# Substitutions in a minibinder for SepF

The target is the cell division protein SepF.

Target sequence: MKKFLEKLRRRKVEEEEFVVLPFEEEPQEKINIRIENFGGLSDVDRIVKLVRQGNIVFLRTKTLQKRDIGHLQAGITKLKKVCDQYGWDIAGTEEGYVLIVPRFAEIVRE

Starting binder sequence: NPNEFILEEAYNENLEEIEEQAEEVVEELMEEIGEELFEEEIEEEAIEAASRVLNKLANIGVEQGKKIVIPESFLKQIDELIDLAMSLIRKYMQ

A model of the two together, with the target as the first chain:
């Protein structure tokens, strides 16, 4: 639980070494993670397209929640419907995120 | 579970590397842009930078042939990474 972040401190600069192995391989199953602000229903088709392309999508929803929670709920309802259709997992958190993953990834819930 | 790549664990065990990657990504991004940003653009670019850093991390697990696992608790680290990227962008523009 401790959040031990040294923001603004770039201490312990990692020794400069040529990191070859993980970043030079070209796997067929390469994935992308996208963090997106969710503006509501107008964004749903775009988000669906991203997940169909194999992206893991982290939607930031806090601003819309404060501005228009009814619009947020409508957008999430539509996203859940599409996720059910495609077999994608979707989970929301108290901290104002909605996570959507394609079938090859898993969300762990407590 | 040796067949799982737990994104939160990988992130937290490699915080110094994450910070170094964020610095590198921000520098590359700001060079691509080539001009100063308005305030609302800073967050947008910080989000892009955070996405690139997380993508690099997750692909390590993919290259190892592991299933990507994302605990719900990890979402807090995403906000922290975006905040770091925003501070790095502002520092670059000084």
């Amino acid at each position: 639980m401790k959040k031990f972040l040294e923001k603004l401190r770039r201490r312990k600069v990692e020794e400069e070494e040529f990191v070859v192995l993980p970043f030079e391989e070209e796997p067929q199953e390469k994935i992308n993670i996208r963090i997106e602000n969710f503006g509501g229903l107008s964004d749903v088709d775009r988000i669906v397209k991203l997940v169909r392309q194999g992206n893991i999508v982290f939607l930031r929803t806090k601003t819309l929640q404060k501005r228009d929670i009814g619009h947020l709920q409508a957008g999430i309802t539509k996203l859940k419907k599409v996720c059910d259709q495609y077999g994608w997992d979707i989970a929301g958190t108290e901290e104002g995120y909605v996570l959507i993953v394609p079938r090859f990834a898993e969300i762990v819930r407590e | 579970n040796p067949n799982e790549f737990i994104l939160e664990e990988a992130y937290n065990e490699n915080l110094e590397e994450i910070e170094e990657q964020a610095e590198e990504v921000v520098e590359e991004l700001m060079e691509e842009i080539g001009e100063e940003l308005f305030e609302e653009e800073i967050e947008e670019e910080a989000i892009e930078a955070a996405s690139r850093v997380l993508n690099k991390l997750a692909n390590i697990g993919v290259e190892q042939g592991k299933k990507i696992v994302i605990p719900e608790s990890f979402l807090k680290q995403i906000d922290e990474l975006i905040d770091l990227a925003m501070s790095l962008i502002r520092k670059y523009m000084q």

None of these binders has been made or assayed, and all structures and binding effects are computed predictions.

## The loop before helix 4, and helices 2 and 3

Round 1 substitutes E to T at position 72, in a binder loop where glutamate rests against target R109 and shares a backbone hydrogen bond with target V108. This substitution is predicted to strongly favor binding. Threonine keeps both contacts and adds target T93. Elsewhere, binder E48 gains a salt bridge to target R34, while binder V62 leaves target E29. A compact, uncharged side chain probably fits better beside the paired backbones. The variant becomes the parent sequence, the baseline for further substitutions.

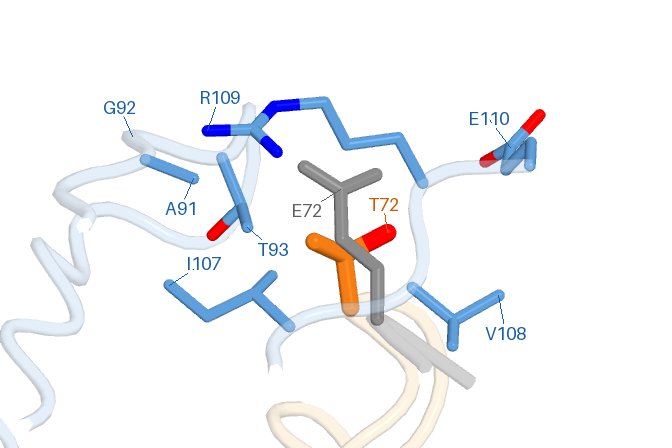
E to T at position 72 near target T93, V108 and R109, with the old side chain gray, the new one orange and target residues blue. Each close-up shows one of several predicted models, with close polar atoms joined by dashes; some don't hold up in repeat predictions, and the text doesn't count them.

Round 2 makes E to I at position 24, a helix 2 site with no lasting target contact. Predicted binding is essentially unaffected. Isoleucine also finds no steady partner, which may be why, and the parent sequence stays.

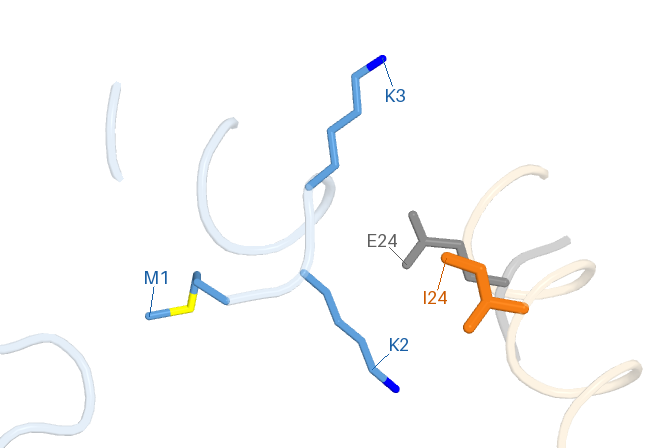
E to I at position 24, with target M1, K2 and K3.

For round 3, consider L to F at position 54, where helix 3 lies against target I33. It greatly hurts predicted binding and is dropped. Phenylalanine reaches target I35 as well as I33, but its rigid ring may be too bulky for the helix to settle against the target strand.

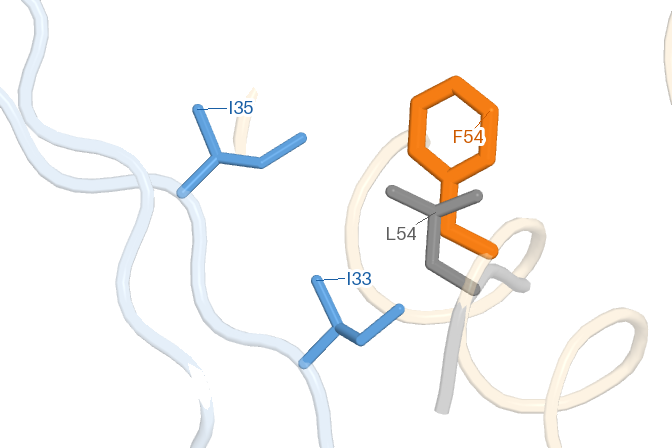
L to F at position 54, beside target I33 and I35.

## The end of helix 3, and helix 1

In round 4, the substitution is Q to K at position 64, where the glutamine ending helix 3 has no regular target partner. The change disfavors modelled binding and is not kept. Lysine likewise makes no steady contact, while binder N59 gains packing with target K30 and binder D79 a salt bridge to target K62. These contacts do not explain the decline.

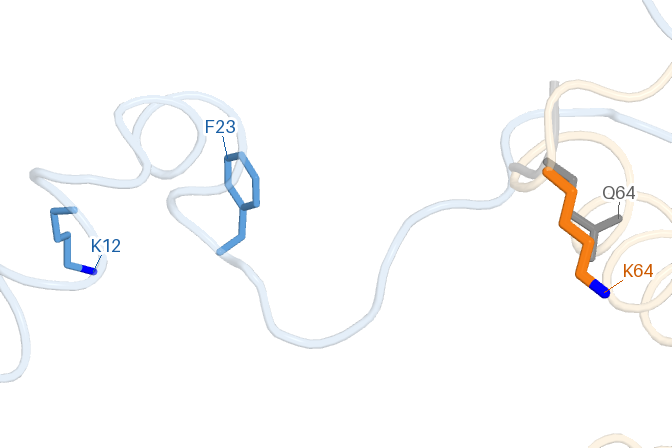
Q to K at position 64, with target K12 and F23.

Round 5 changes G to H at position 65, a loop residue that does not consistently touch the target. Predicted binding suffers, so glycine stays. Histidine forms no lasting contact, and the binder shifts on the target. Glycine permits backbone angles that strain other residues, and this turn may need them.

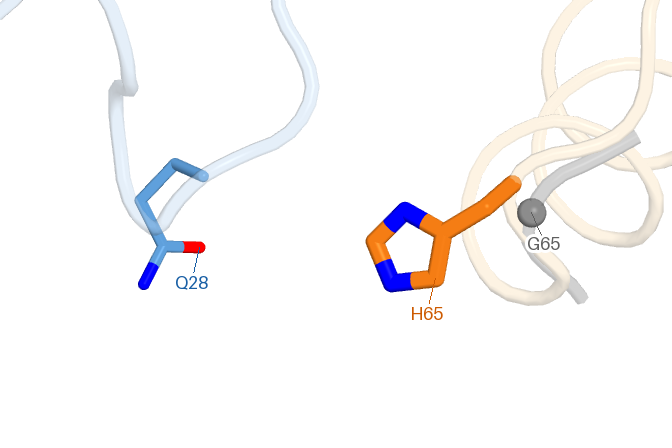
G to H at position 65, with target Q28.

Round 6 takes up L to Y at position 7 in helix 1, where leucine only grazes target I33. It sharply weakens computed binding, and leucine is retained. Tyrosine presses against I33, and new packing appears elsewhere with target K30, I35 and A105. The large polar ring may crowd the binder's core, a cost that added contacts would not reveal.

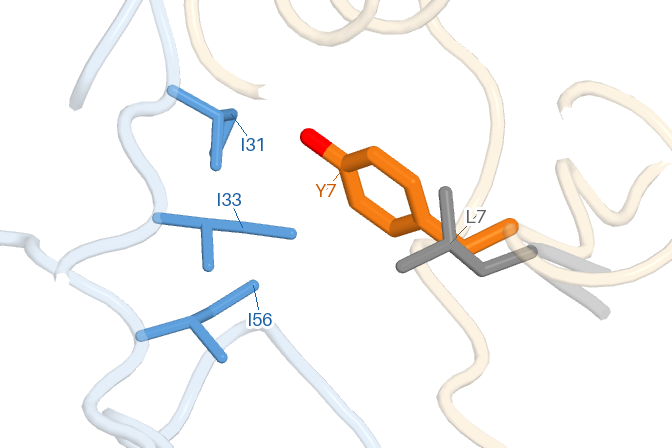
L to Y at position 7, near target I31, I33 and I56.

## Strand 2 and the entry to helix 4

Round 7 substitutes T to W at position 72, where threonine touches target T93 and R109 and pairs with the V108 backbone. The substitution is predicted to heavily disfavor binding, so threonine remains. Tryptophan preserves those contacts and extends to target A91 and G92. Since threonine outperforms both glutamate and tryptophan, compactness seems to matter more here than reach.

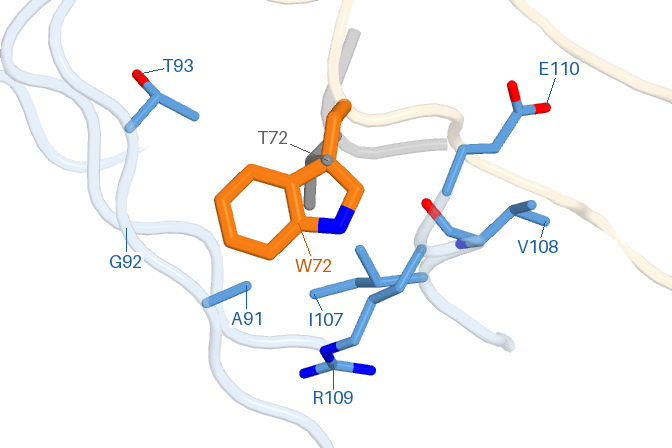
T to W at position 72, near target A91, G92, T93 and R109.

Round 8 makes L to G at position 75 in helix 4, where leucine nestles against target F58, T93 and Y97. Predicted binding improves, and this variant becomes the parent sequence. Glycine merely brushes target T93, E95 and Y97. Binder D79 now meets target E95 and binder N59 meets target K30, while binder I82 leaves target R60. Removing the side chain may let the helix sit more comfortably, despite glycine's usual cost to helix stability.

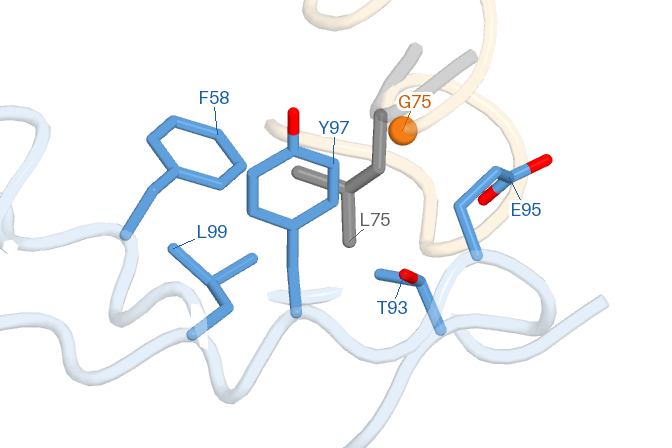
L to G at position 75, among target F58, T93, E95 and Y97.

For round 9, take V to T at position 69, on strand 2 against target V108. It makes little difference to predicted binding and is set aside. Threonine still touches V108, although the binder shifts and loses some packing with target I31 and E110. Both side chains branch at the beta carbon and suit strands, which may explain the tolerance.

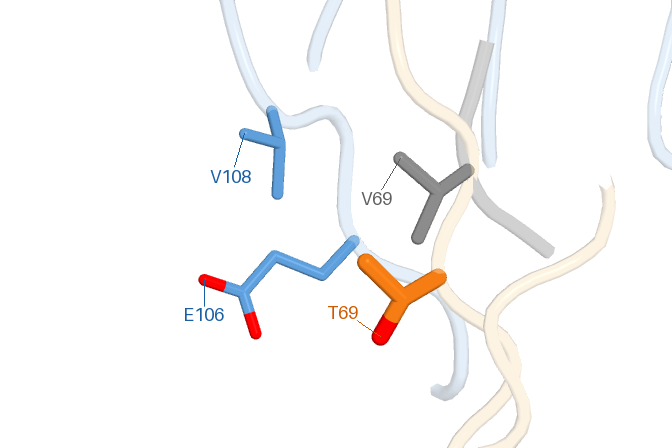
V to T at position 69, beside target E106 and V108.

## The contact face of helix 3

Round 10 changes E to R at position 43, where glutamate forms a salt bridge with target R60. The charge reversal has a roughly neutral influence on modelled binding and is not carried forward. Arginine puts like charges together, and the binder repositions, losing contacts with target E110 but gaining polar ones with target N37, K62 and E94. These may offset the lost bridge.

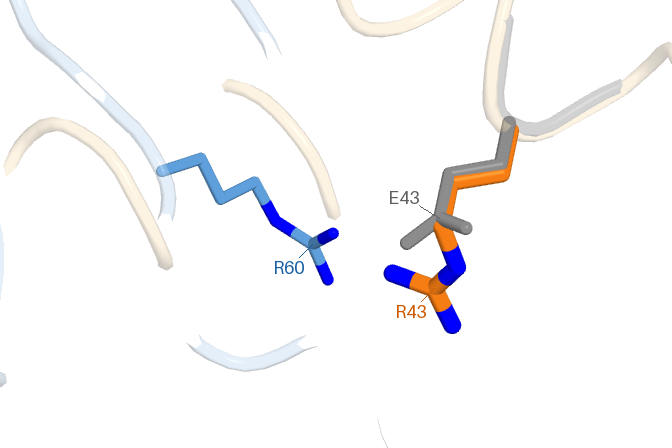
E to R at position 43 near target R60, with the old binder laid onto the new pose.

Round 11 substitutes A to L at position 58, where alanine touches target I31. Computed binding is much the same, and alanine stays. Leucine reaches target I31, I33 and I56, but binder N59 loses its contacts with target K30 and the I31 backbone, and binder I70 leaves target F58. Gains and losses plausibly cancel.

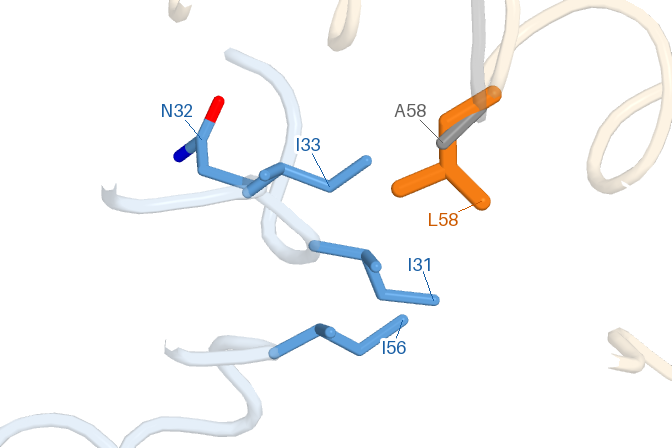
A to L at position 58, near target I31, I33 and I56.

Round 12 turns to L to P at position 54, replacing the leucine that rests on target I33. It severely hurts predicted binding and is discarded. The variant cannot be placed reliably on the target, so its contacts are unknown. Proline lacks the backbone hydrogen that a helix needs and probably distorts helix 3. Together with round 3, this suggests that the site requires both moderate size and an intact helix.

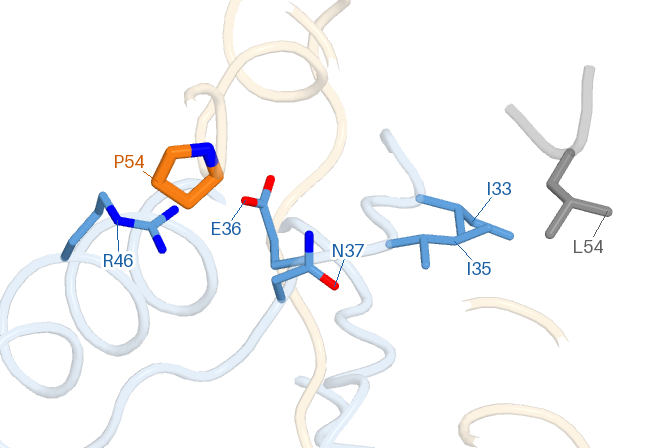
L to P at position 54 near target I33 and I35, with the variant laid onto the earlier design's pose.

Round 13 makes N to T at position 55. Asparagine lies against target N32 and hydrogen bonds to both that residue and the target's I33 backbone. The substitution is predicted to favor binding and enters the parent sequence. Threonine gives up the bond to N32 but retains the packing and the backbone bond. Its less flexible side chain may hold these contacts at a lower cost in freedom of motion.

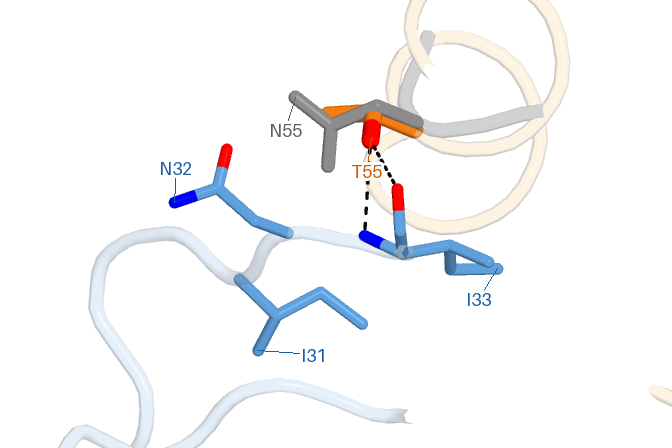
N to T at position 55, beside target N32 and I33.

Round 14 changes S to E at position 51, where serine touches target R34 and hydrogen bonds to the target's I35 backbone. Expected binding hardly moves, so serine remains. Glutamate keeps that bond and forms a salt bridge with R34, but binder E48 loses its own bridge there, and the new charge lies near target E36. One ion pair apparently just replaces another.

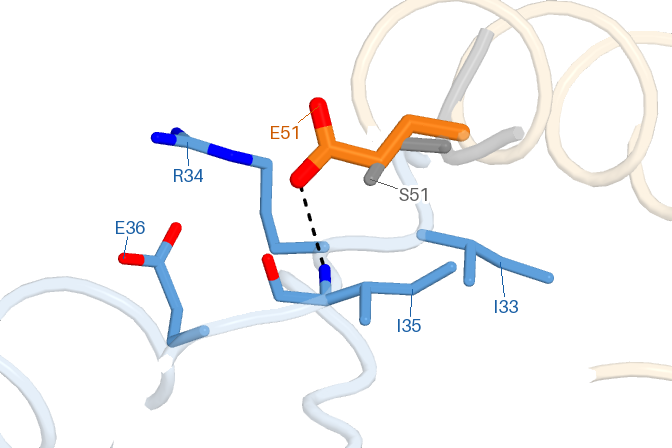
S to E at position 51, near target R34, I35 and E36.

## Helix 2, strand 2 and helix 4

For round 15, consider E to P at position 16, early in helix 2 and without a steady target partner. It leaves predicted binding about level and is not adopted. Proline makes no lasting contact either. It is probably tolerated because a helix's first turn does not need the backbone hydrogen that proline lacks.

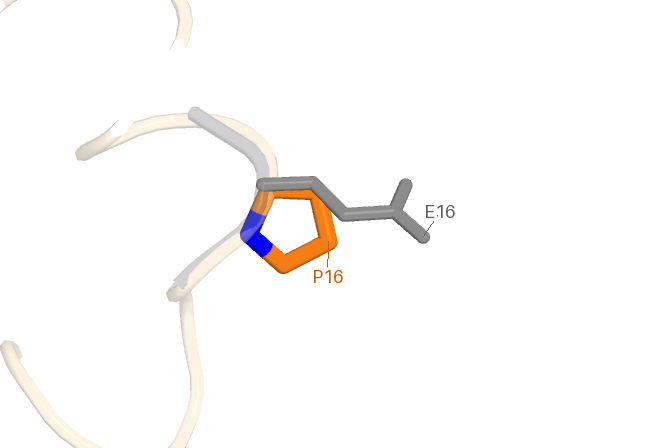
E to P at position 16, with no target residue close enough to draw.

Round 16 substitutes I to F at position 68 on strand 2, where isoleucine touches target A105 and pairs with the backbone of target E106. The predicted influence on binding is about neutral, and isoleucine stays. Phenylalanine keeps both contacts and adds target I31. The backbone pairing, which either residue supplies, may be what counts.

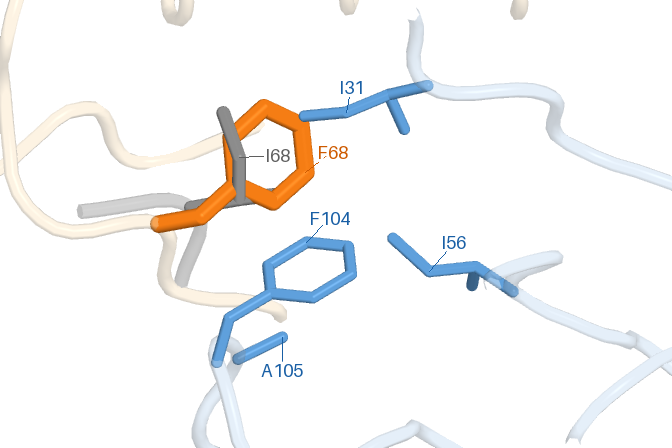
I to F at position 68, near target I31 and A105.

Round 17 makes F to N at position 74, where helix 4 meets target F58. Modelled binding is largely unaffected, and the parent sequence stands. Asparagine still touches F58, suggesting that an aromatic ring is dispensable here.

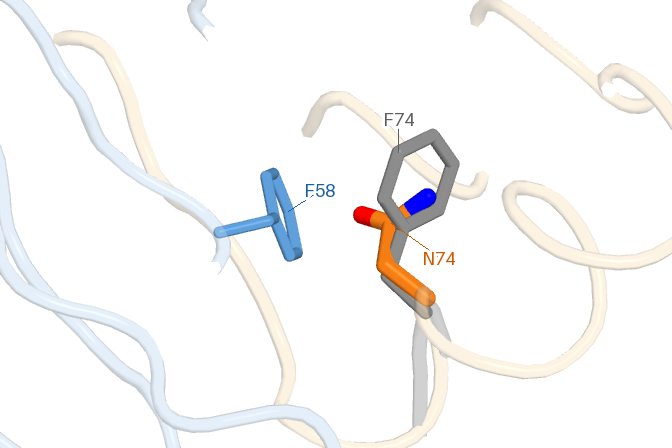
F to N at position 74 beside target F58, with the old binder laid onto the new pose.

## The interface as a whole

The best design overall carries E to T at position 72, L to G at position 75 and N to T at position 55. It is predicted to bind far better than the starting binder, and its interface is modelled with confidence.

Final binder sequence: NPNEFILEEAYNENLEEIEEQAEEVVEELMEEIGEELFEEEIEEEAIEAASRVLTKLANIGVEQGKKIVIPTSFGKQIDELIDLAMSLIRKYMQ

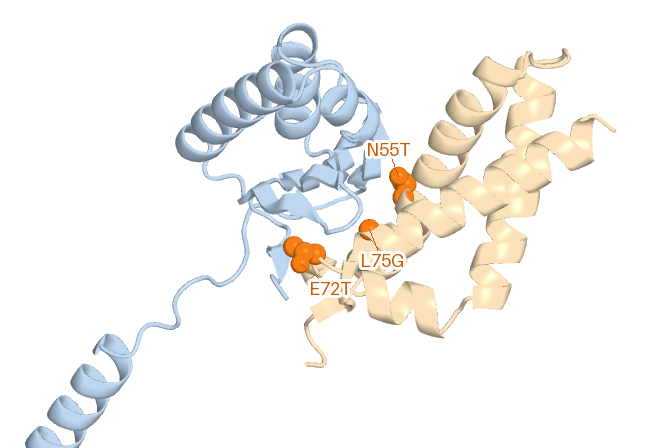
The final complex, with the target pale blue, the binder pale orange and side chains that differ from the start as orange spheres.

The predictions favor a binder that hydrogen bonds to SepF's strand backbones and covers the neighboring hydrophobic surface. Binder S51, T55 and N59 bond to the backbones of target I35, I33 and I31, while binder I68, I70 and T72 pair with target E106 and V108. Nonpolar binder residues I47, L54, A58, I70 and I78 cover target I31, I33, I35, I56, F58 and L99, although positions 47, 70 and 78 are never varied.

Among the residues compared, the models prefer leucine at binder position 54, compact threonines at 55 and 72, and glycine at 65 and 75. Added bulk at 58 or 68 and altered charge at 43 or 51 bring no clear predicted gain. The predictions argue against lysine at 64, proline at 54, and large aromatic side chains at 7, 54 and 72, even though those rings touch more of the target.